Biochemist: The target is a DUF7683 domain-containing protein from Nocardia: MRLVVTVFDNASAGLVEEVDVTAVGHESAAELLGVPFENLVYVQPLNSEQVSEISRRTGIALTVDTDKRSYFLEGQAEFPGETWPPVDADE

The starting nanobody, numbered sequentially along its chain, is: QVQLQESGGGLVQAGGSLRLSCKASGITVSKNMMTWYRQAPGKERELVALITSGGSTLTVDSVKGRFTISRDNVQNTVYLEMNNLKPEDTAVYYCNAYDRSTRDNYWGQGTQVTVSS

A model of the two together, with the target as the first chain:
Amino acid sequence: MRLVVTVFDNASAGLVEEVDVTAVGHESAAELLGVPFENLVYVQPLNSEQVSEISRRTGIALTVDTDKRSYFLEGQAEFPGETWPPVDADE
Amino acid sequence: QVQLQESGGGLVQAGGSLRLSCKASGITVSKNMMTWYRQAPGKERELVALITSGGSTLTVDSVKGRFTISRDNVQNTVYLEMNNLKPEDTAVYYCNAYDRSTRDNYWGQGTQVTVSS
Repeated sequence: MRLVVTVFDNASAGLVEEVDVTAVGHESAAELLGVPFENLVYVQPLNSEQVSEISRRTGIALTVDTDKRSYFLEGQAEFPGETWPPVDADE
Repeated sequence: QVQLQESGGGLVQAGGSLRLSCKASGITVSKNMMTWYRQAPGKERELVALITSGGSTLTVDSVKGRFTISRDNVQNTVYLEMNNLKPEDTAVYYCNAYDRSTRDNYWGQGTQVTVSS
């Protein structure tokens, strides 16, 4: 499972950036967000402190402007064409 | 065809409460990120609260402790409970659904909330 920060523009609700932050580590991410490890398969909202901390731990520059943008941590499939997140078989 | 229909807006006195509803069709609220936005006259649209597919929520600081987002997966509806309303909360409130597979946003038409002093 890859970990990705997704960035949305609040005015348009459009996705403006995706950044692979898998290097932060799955257990480290769960601790930082204060959620159970198993909840990392779902999209998790991030506050400004959490975005800054992910940037610091990975060395990847992330610009924080929570007045105009919204930030999320989400798990994504490692391979193209895989369904993500894991879904129920109730299709 | 994705459709989002907001309801529950209106005129309310400061300190009052409202519950907004966003009924969705053509998209499943439990499988997508659902967001409430608002736009006051002369201002840019701003995020208010969201609920992710996993049920995690985010509420912006200006409404934290006063507004609560929730959903009813059977009714395919998202709610925004607004308590202790202030004149600064006056805006058109929009429901938004984000479809991750297509990266498309879908918008409702909005519902007016007016808070009188």

Structural biologist: Every structure and every effect on binding here comes from computation, not experiment.

Biochemist: What does S53W/T57Q/R100I do to the nanobody?

Structural biologist: It ranks worse, with no reliable pose. Originally, R100 in CDR3 lies against target V43 and forms a salt bridge with E74, while S53 and T57 in CDR2 only graze the target. Isoleucine cannot pair with a charge, but any of the substitutions could be responsible.

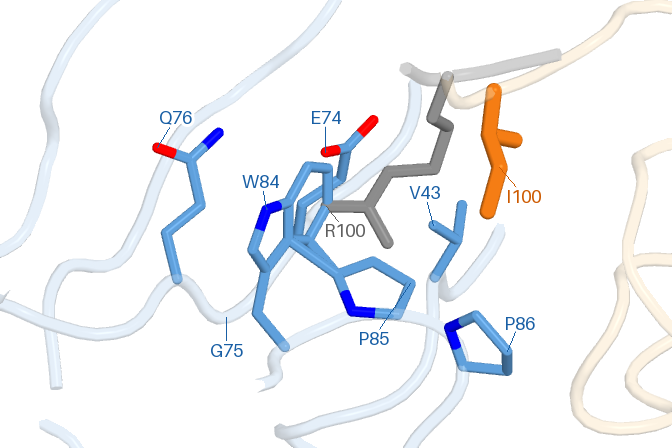
R100I near target V43 and E74, with the old side chain gray, the new one orange and target residues blue. In every panel, a dashed line is a polar contact in that particular model; the text goes by what most predictions agree on, which may be fewer bonds.

Biochemist: And L50I/R103K?

Structural biologist: Computed binding is about level, so we keep the starting design. In a different pose, I50 in CDR2 reaches target F8 as well as F72. K103 in CDR3 loses the arginine's contact with target L15 and salt bridge to E18. Gain and loss may offset each other.

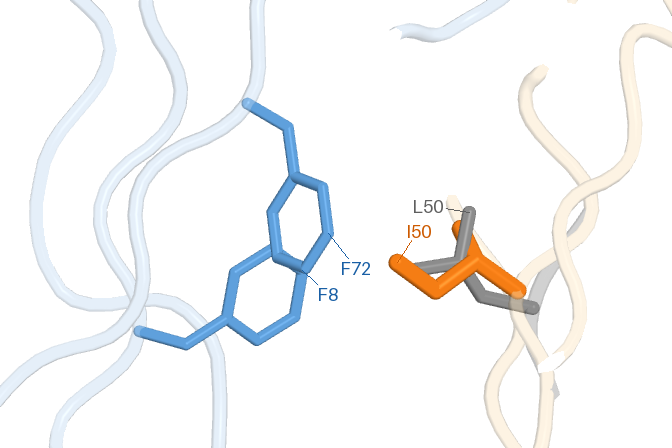
L50I beside target F8 and F72, with the old binder laid onto the new pose.

Biochemist: What about G54V/S56Q in CDR2?

Structural biologist: It ranks about the same and is not kept. V54 rests on target Y42, which glycine only brushed. Q56 retains the hydrogen bond to target Q44 but leaves P45. Elsewhere, binder T52 loses target V43, and binder M33 loses F8.

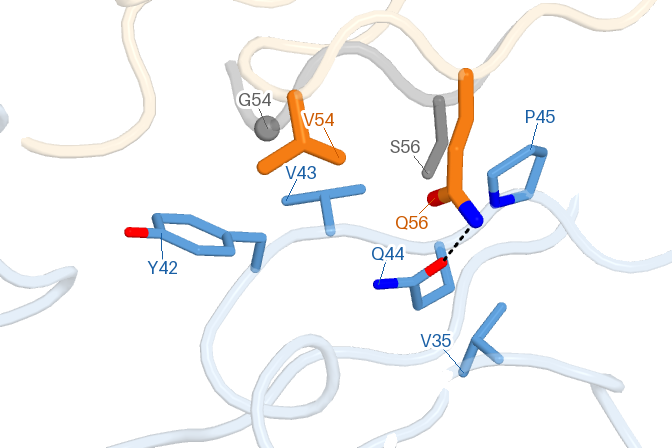
G54V/S56Q near target Y42, Q44 and P45.

Biochemist: T52R alone?

Structural biologist: Computed binding goes down, and the pose is uncertain. This CDR2 threonine sits against target V43 and hydrogen-bonds to its backbone. Arginine is probably too long for that close fit.

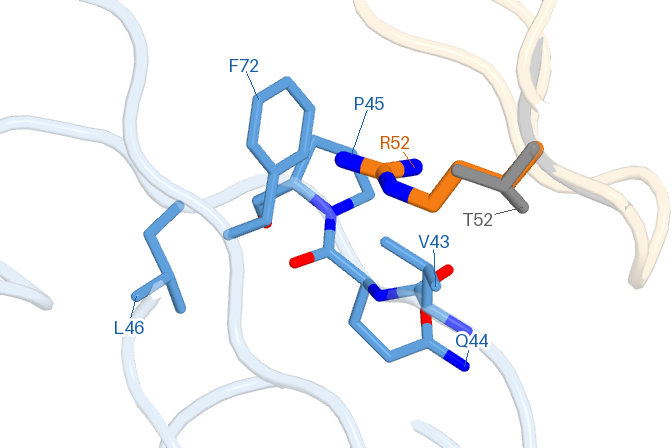
T52R near target V43, with the variant laid onto the earlier pose.

Biochemist: How does S56R/Y98L/R100Y fare?

Structural biologist: It ranks worse, without a dependable pose. It alters the binder residues that meet target Q44, F8 and E74, respectively, so I cannot single out a cause.

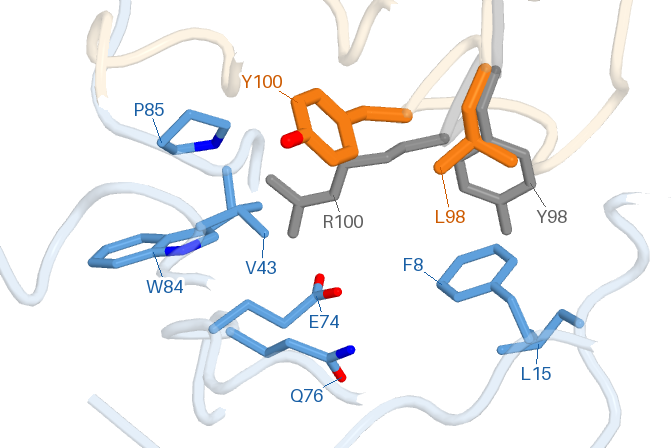
Y98L/R100Y near target F8, V43 and E74, with the variant laid onto the earlier pose.

Biochemist: N105D, in CDR3?

Structural biologist: Computed binding drops, leaving no trustworthy pose. N105 touches target A13 and hydrogen-bonds to its backbone. Aspartate has a similar shape, but its side chain cannot donate a hydrogen bond, and its charge may not suit an acidic target.

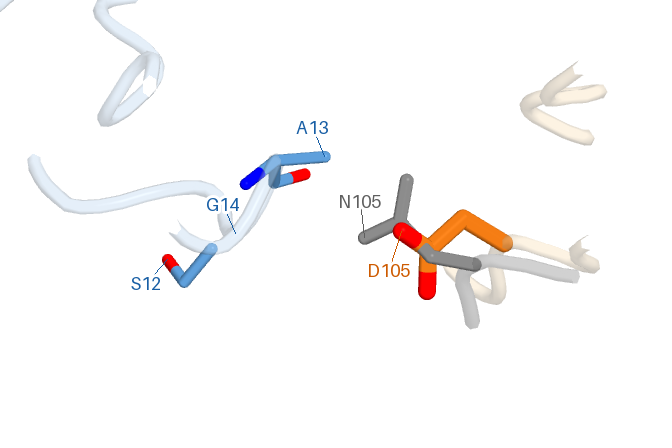
N105D beside target S12, A13 and G14.

Biochemist: And R103Y?

Structural biologist: That ranks worse, again with an unresolved pose. Tyrosine might cover target L15, but it cannot replace the salt bridge to E18, which plausibly matters here.

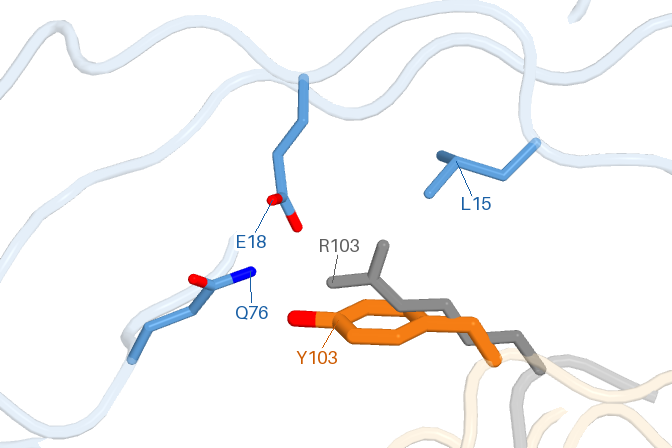
R103Y near target L15 and E18.

Biochemist: What happens with Y98W/R100Y/N105Q?

Structural biologist: Computed binding goes up, making this the working design. Y98 touched target F8, whereas the larger W98 spans F8 and L15. Y100 stays on target V43 without the salt bridge to E74, and Q105 stays on A13 without that backbone hydrogen bond. Broader hydrophobic contact may outweigh the polar losses, though no substitution is isolated.

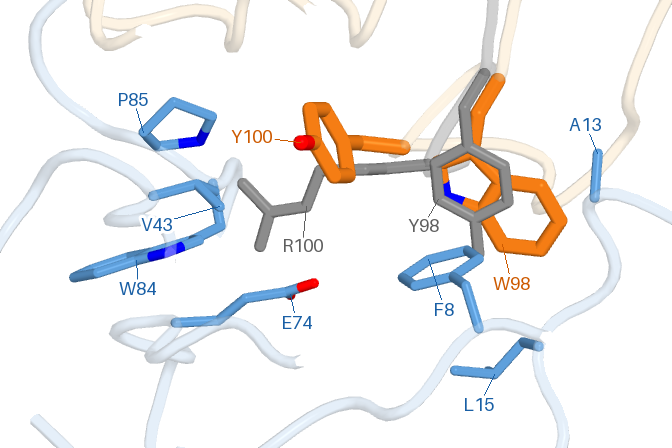
Y98W/R100Y against target F8, L15 and V43.

Biochemist: From there, S30N/K31L/S56D?

Structural biologist: It ranks far worse, and no pose is convincing. S30 and K31 in CDR1 had little contact to lose, while S56 held target Q44 and P45. A negative charge there is a suspect, but the CDR1 changes could also contribute.

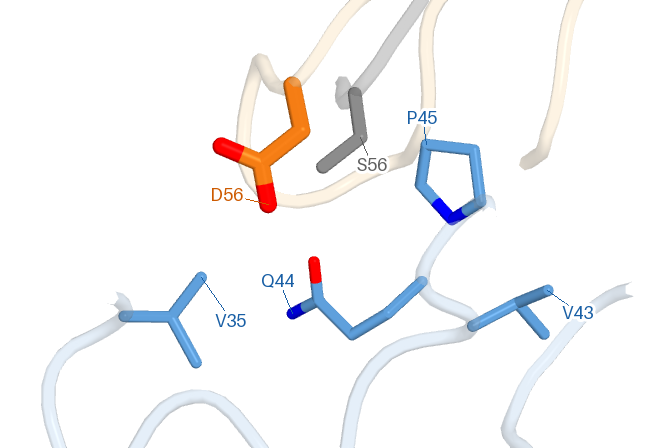
S56D near target Q44 and P45.

Biochemist: And K31I/D104E?

Structural biologist: This ranks better and becomes the working design. K31 had no stable partner, but I31 meets target V87, a natural hydrophobic pairing. Position 104 in CDR3 makes no lasting contact either way. The contacts point to I31, without excluding a role for E104.

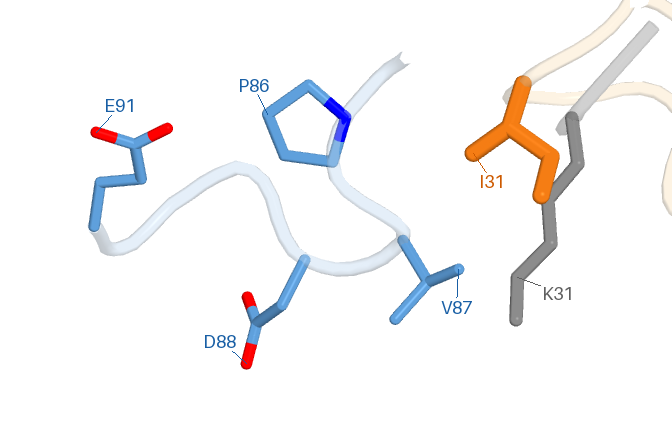
K31I beside target P86 and V87.

Biochemist: What does I31V/T52S do?

Structural biologist: Computed binding goes down. V31 still touches target V87, and S52 keeps its hold on V43. However, T52 in the working design also reaches target F72, and serine does not, suggesting that threonine's methyl group is useful.

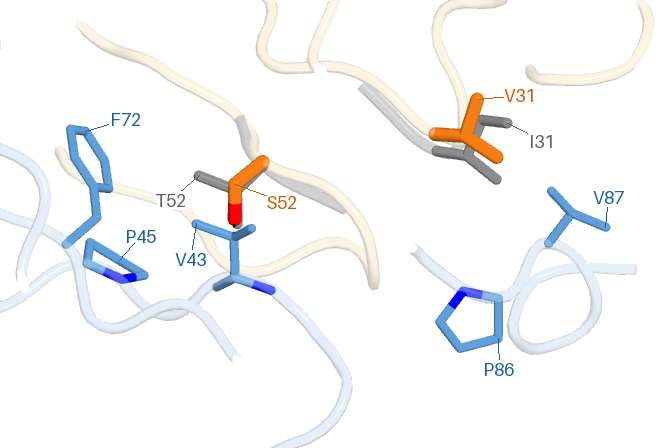
I31V/T52S near target V87, V43 and F72.

Biochemist: Y100H by itself?

Structural biologist: It ranks worse. Y100 by now lies against target V43, E74 and P85, and histidine retains only V43. The smaller ring appears to cover too little of this surface.

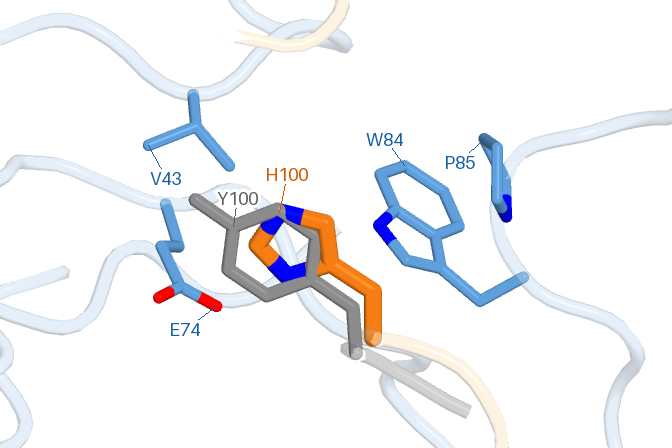
Y100H near target V43, E74 and P85.

Biochemist: How about S53K/S101P?

Structural biologist: Computed binding falls sharply. In the working design, S53 hydrogen-bonds to the backbone of target V43. K53 gives that up and leans on Y42, while CDR3 position 101 still only skims target W84. The pose shifts, and despite new contacts elsewhere, binder M33, Y37 and L47 lose target F8, A13 and N10, respectively.

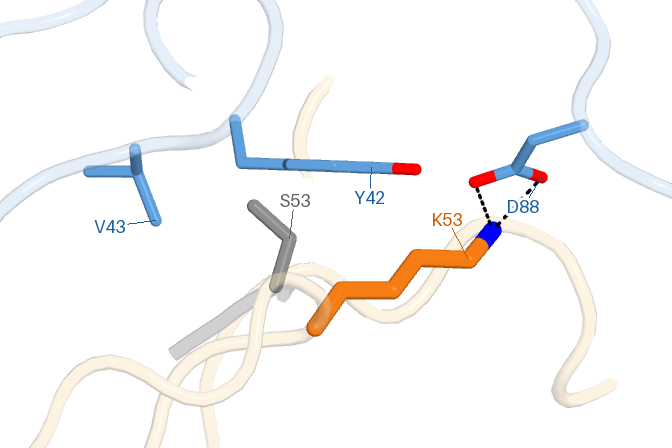
S53K beside target Y42 and V43.

Biochemist: And S53A/W98L/Q105N?

Structural biologist: It ranks far worse. A53 has no hydroxyl to bond with target V43, and L98 keeps F8 but misses L15. Q105 in the working design bonds to the backbone of target S12, while N105 uses A13 instead. Binder M33, T52 and Y100 also lose packing, and a new salt bridge from R103 to target E74 apparently cannot compensate.

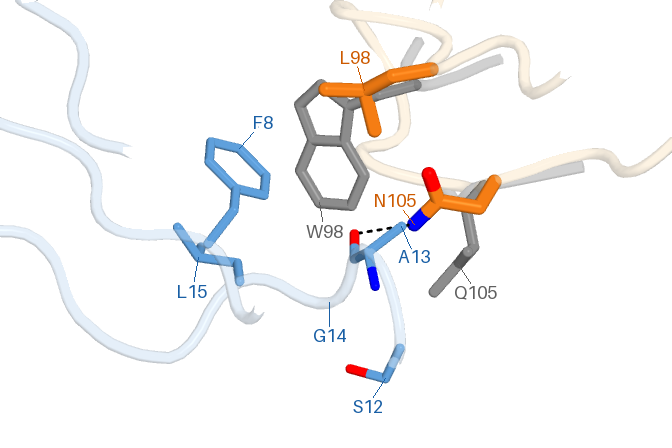
W98L/Q105N near target F8, S12, A13 and L15.

Biochemist: What about Y100F/R103I?

Structural biologist: Computed binding goes far down, with no credible pose. F100 lacks tyrosine's hydroxyl, and I103 cannot pair with target E18. The latter echoes R103Y, though the effects are not separable.

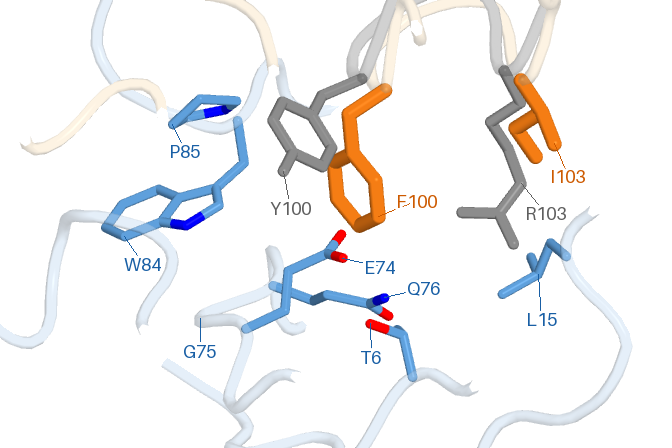
Y100F/R103I near target L15, E74 and P85, with the variant laid onto the earlier pose.

Biochemist: V29I/W98L/Q105N?

Structural biologist: It ranks far worse. Position 29 in CDR1 has no consistent contact before or after. L98 again misses target L15, and N105 bonds to A13 rather than S12. The pose moves, and binder M33 loses target F8. Since S53 is intact this time, the recurring W98L/Q105N pair looks costly in itself.

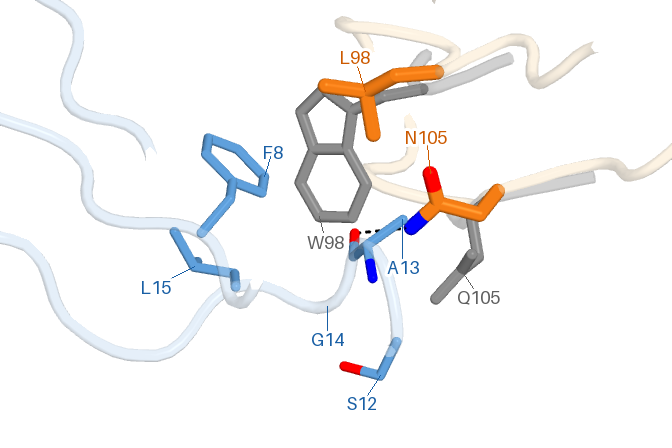
W98L/Q105N beside target F8, L15 and the S12 to G14 loop.

Biochemist: What comes of S53A/G54L/S101A?

Structural biologist: A large drop in computed binding. L54 gains target N39 and Y42, but A53 loses the hydrogen bond to V43, and A101 has no regular partner. Binder T52 also leaves target F72, and Q105 loses its bond to S12. The extra packing seems a poor exchange.

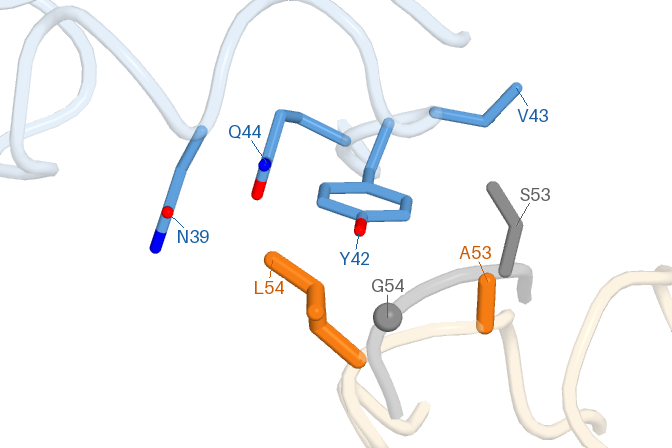
S53A/G54L near target N39, Y42 and V43.

Biochemist: And L50E?

Structural biologist: It ranks far worse, with no secure pose. L50 rests on the ring of target F72. Burying a carboxylate there would be costly, which probably explains the result.

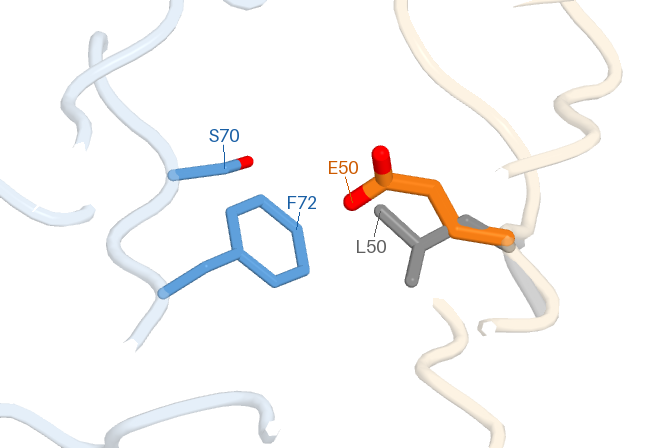
L50E beside target S70 and F72.

Biochemist: What does S53D do?

Structural biologist: Computed binding goes up strongly, and we keep it. D53 preserves a hydrogen bond to the backbone of target V43 and adds packing against Y42 and V43, while binder T52 gains target P45. A short hydrogen-bond acceptor seems to suit this spot, consistent with the setbacks in variants carrying alanine, lysine or tryptophan.

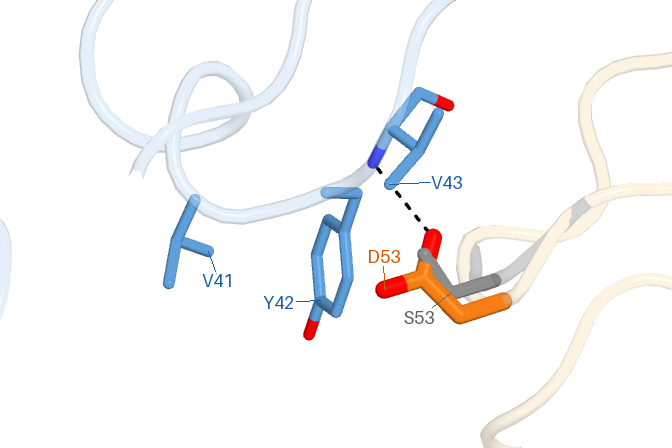
S53D against target V41, Y42 and V43.

Biochemist: Which design is best overall?

Structural biologist: The one carrying K31I/S53D/Y98W/R100Y/D104E/N105Q, which ranks far better than the start and has a confidently predicted interface: QVQLQESGGGLVQAGGSLRLSCKASGITVSINMMTWYRQAPGKERELVALITDGGSTLTVDSVKGRFTISRDNVQNTVYLEMNNLKPEDTAVYYCNAWDYSTREQYWGQGTQVTVSS

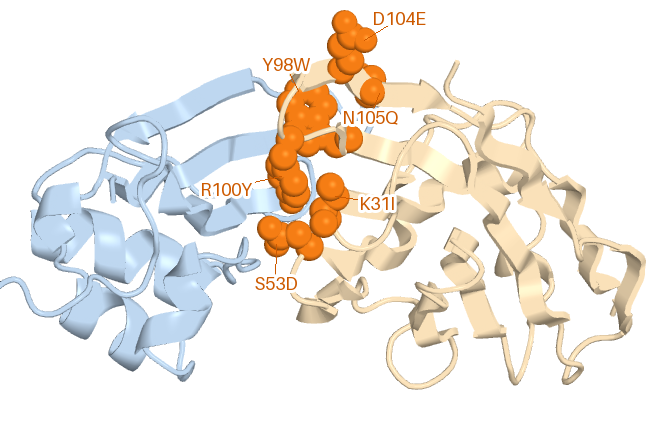
The final complex, with the target pale blue, the binder pale orange and side chains that differ from the start as orange spheres.

Biochemist: So what does this target want from a binder?

Structural biologist: The predictions favor hydrophobic cover for target F8, L15 and F72, supplied by binder M33, L50 and W98. Along target Y42 to P45, they favor short hydrogen-bonding side chains, namely binder T52, D53 and S56, with L58 packing alongside. Binder Y100 covers target V43 and E74, and R103 pairs with E18. The target's N10 to A13 loop takes a backbone hydrogen bond from binder Q105 and is held by framework Y37, E44, R45, L47 and W107. Binder I31 comes from a step that ranks better, although its contact with target V87 is not evident in the final model.

In the binder, the predictions argue against acids at 50 or 105, arginine at 52, histidine at 100 and tyrosine at 103. Less certainly, because these come in combinations, they disfavor leucine at 98 and side chains at 53 that give up the hydrogen bond to target V43.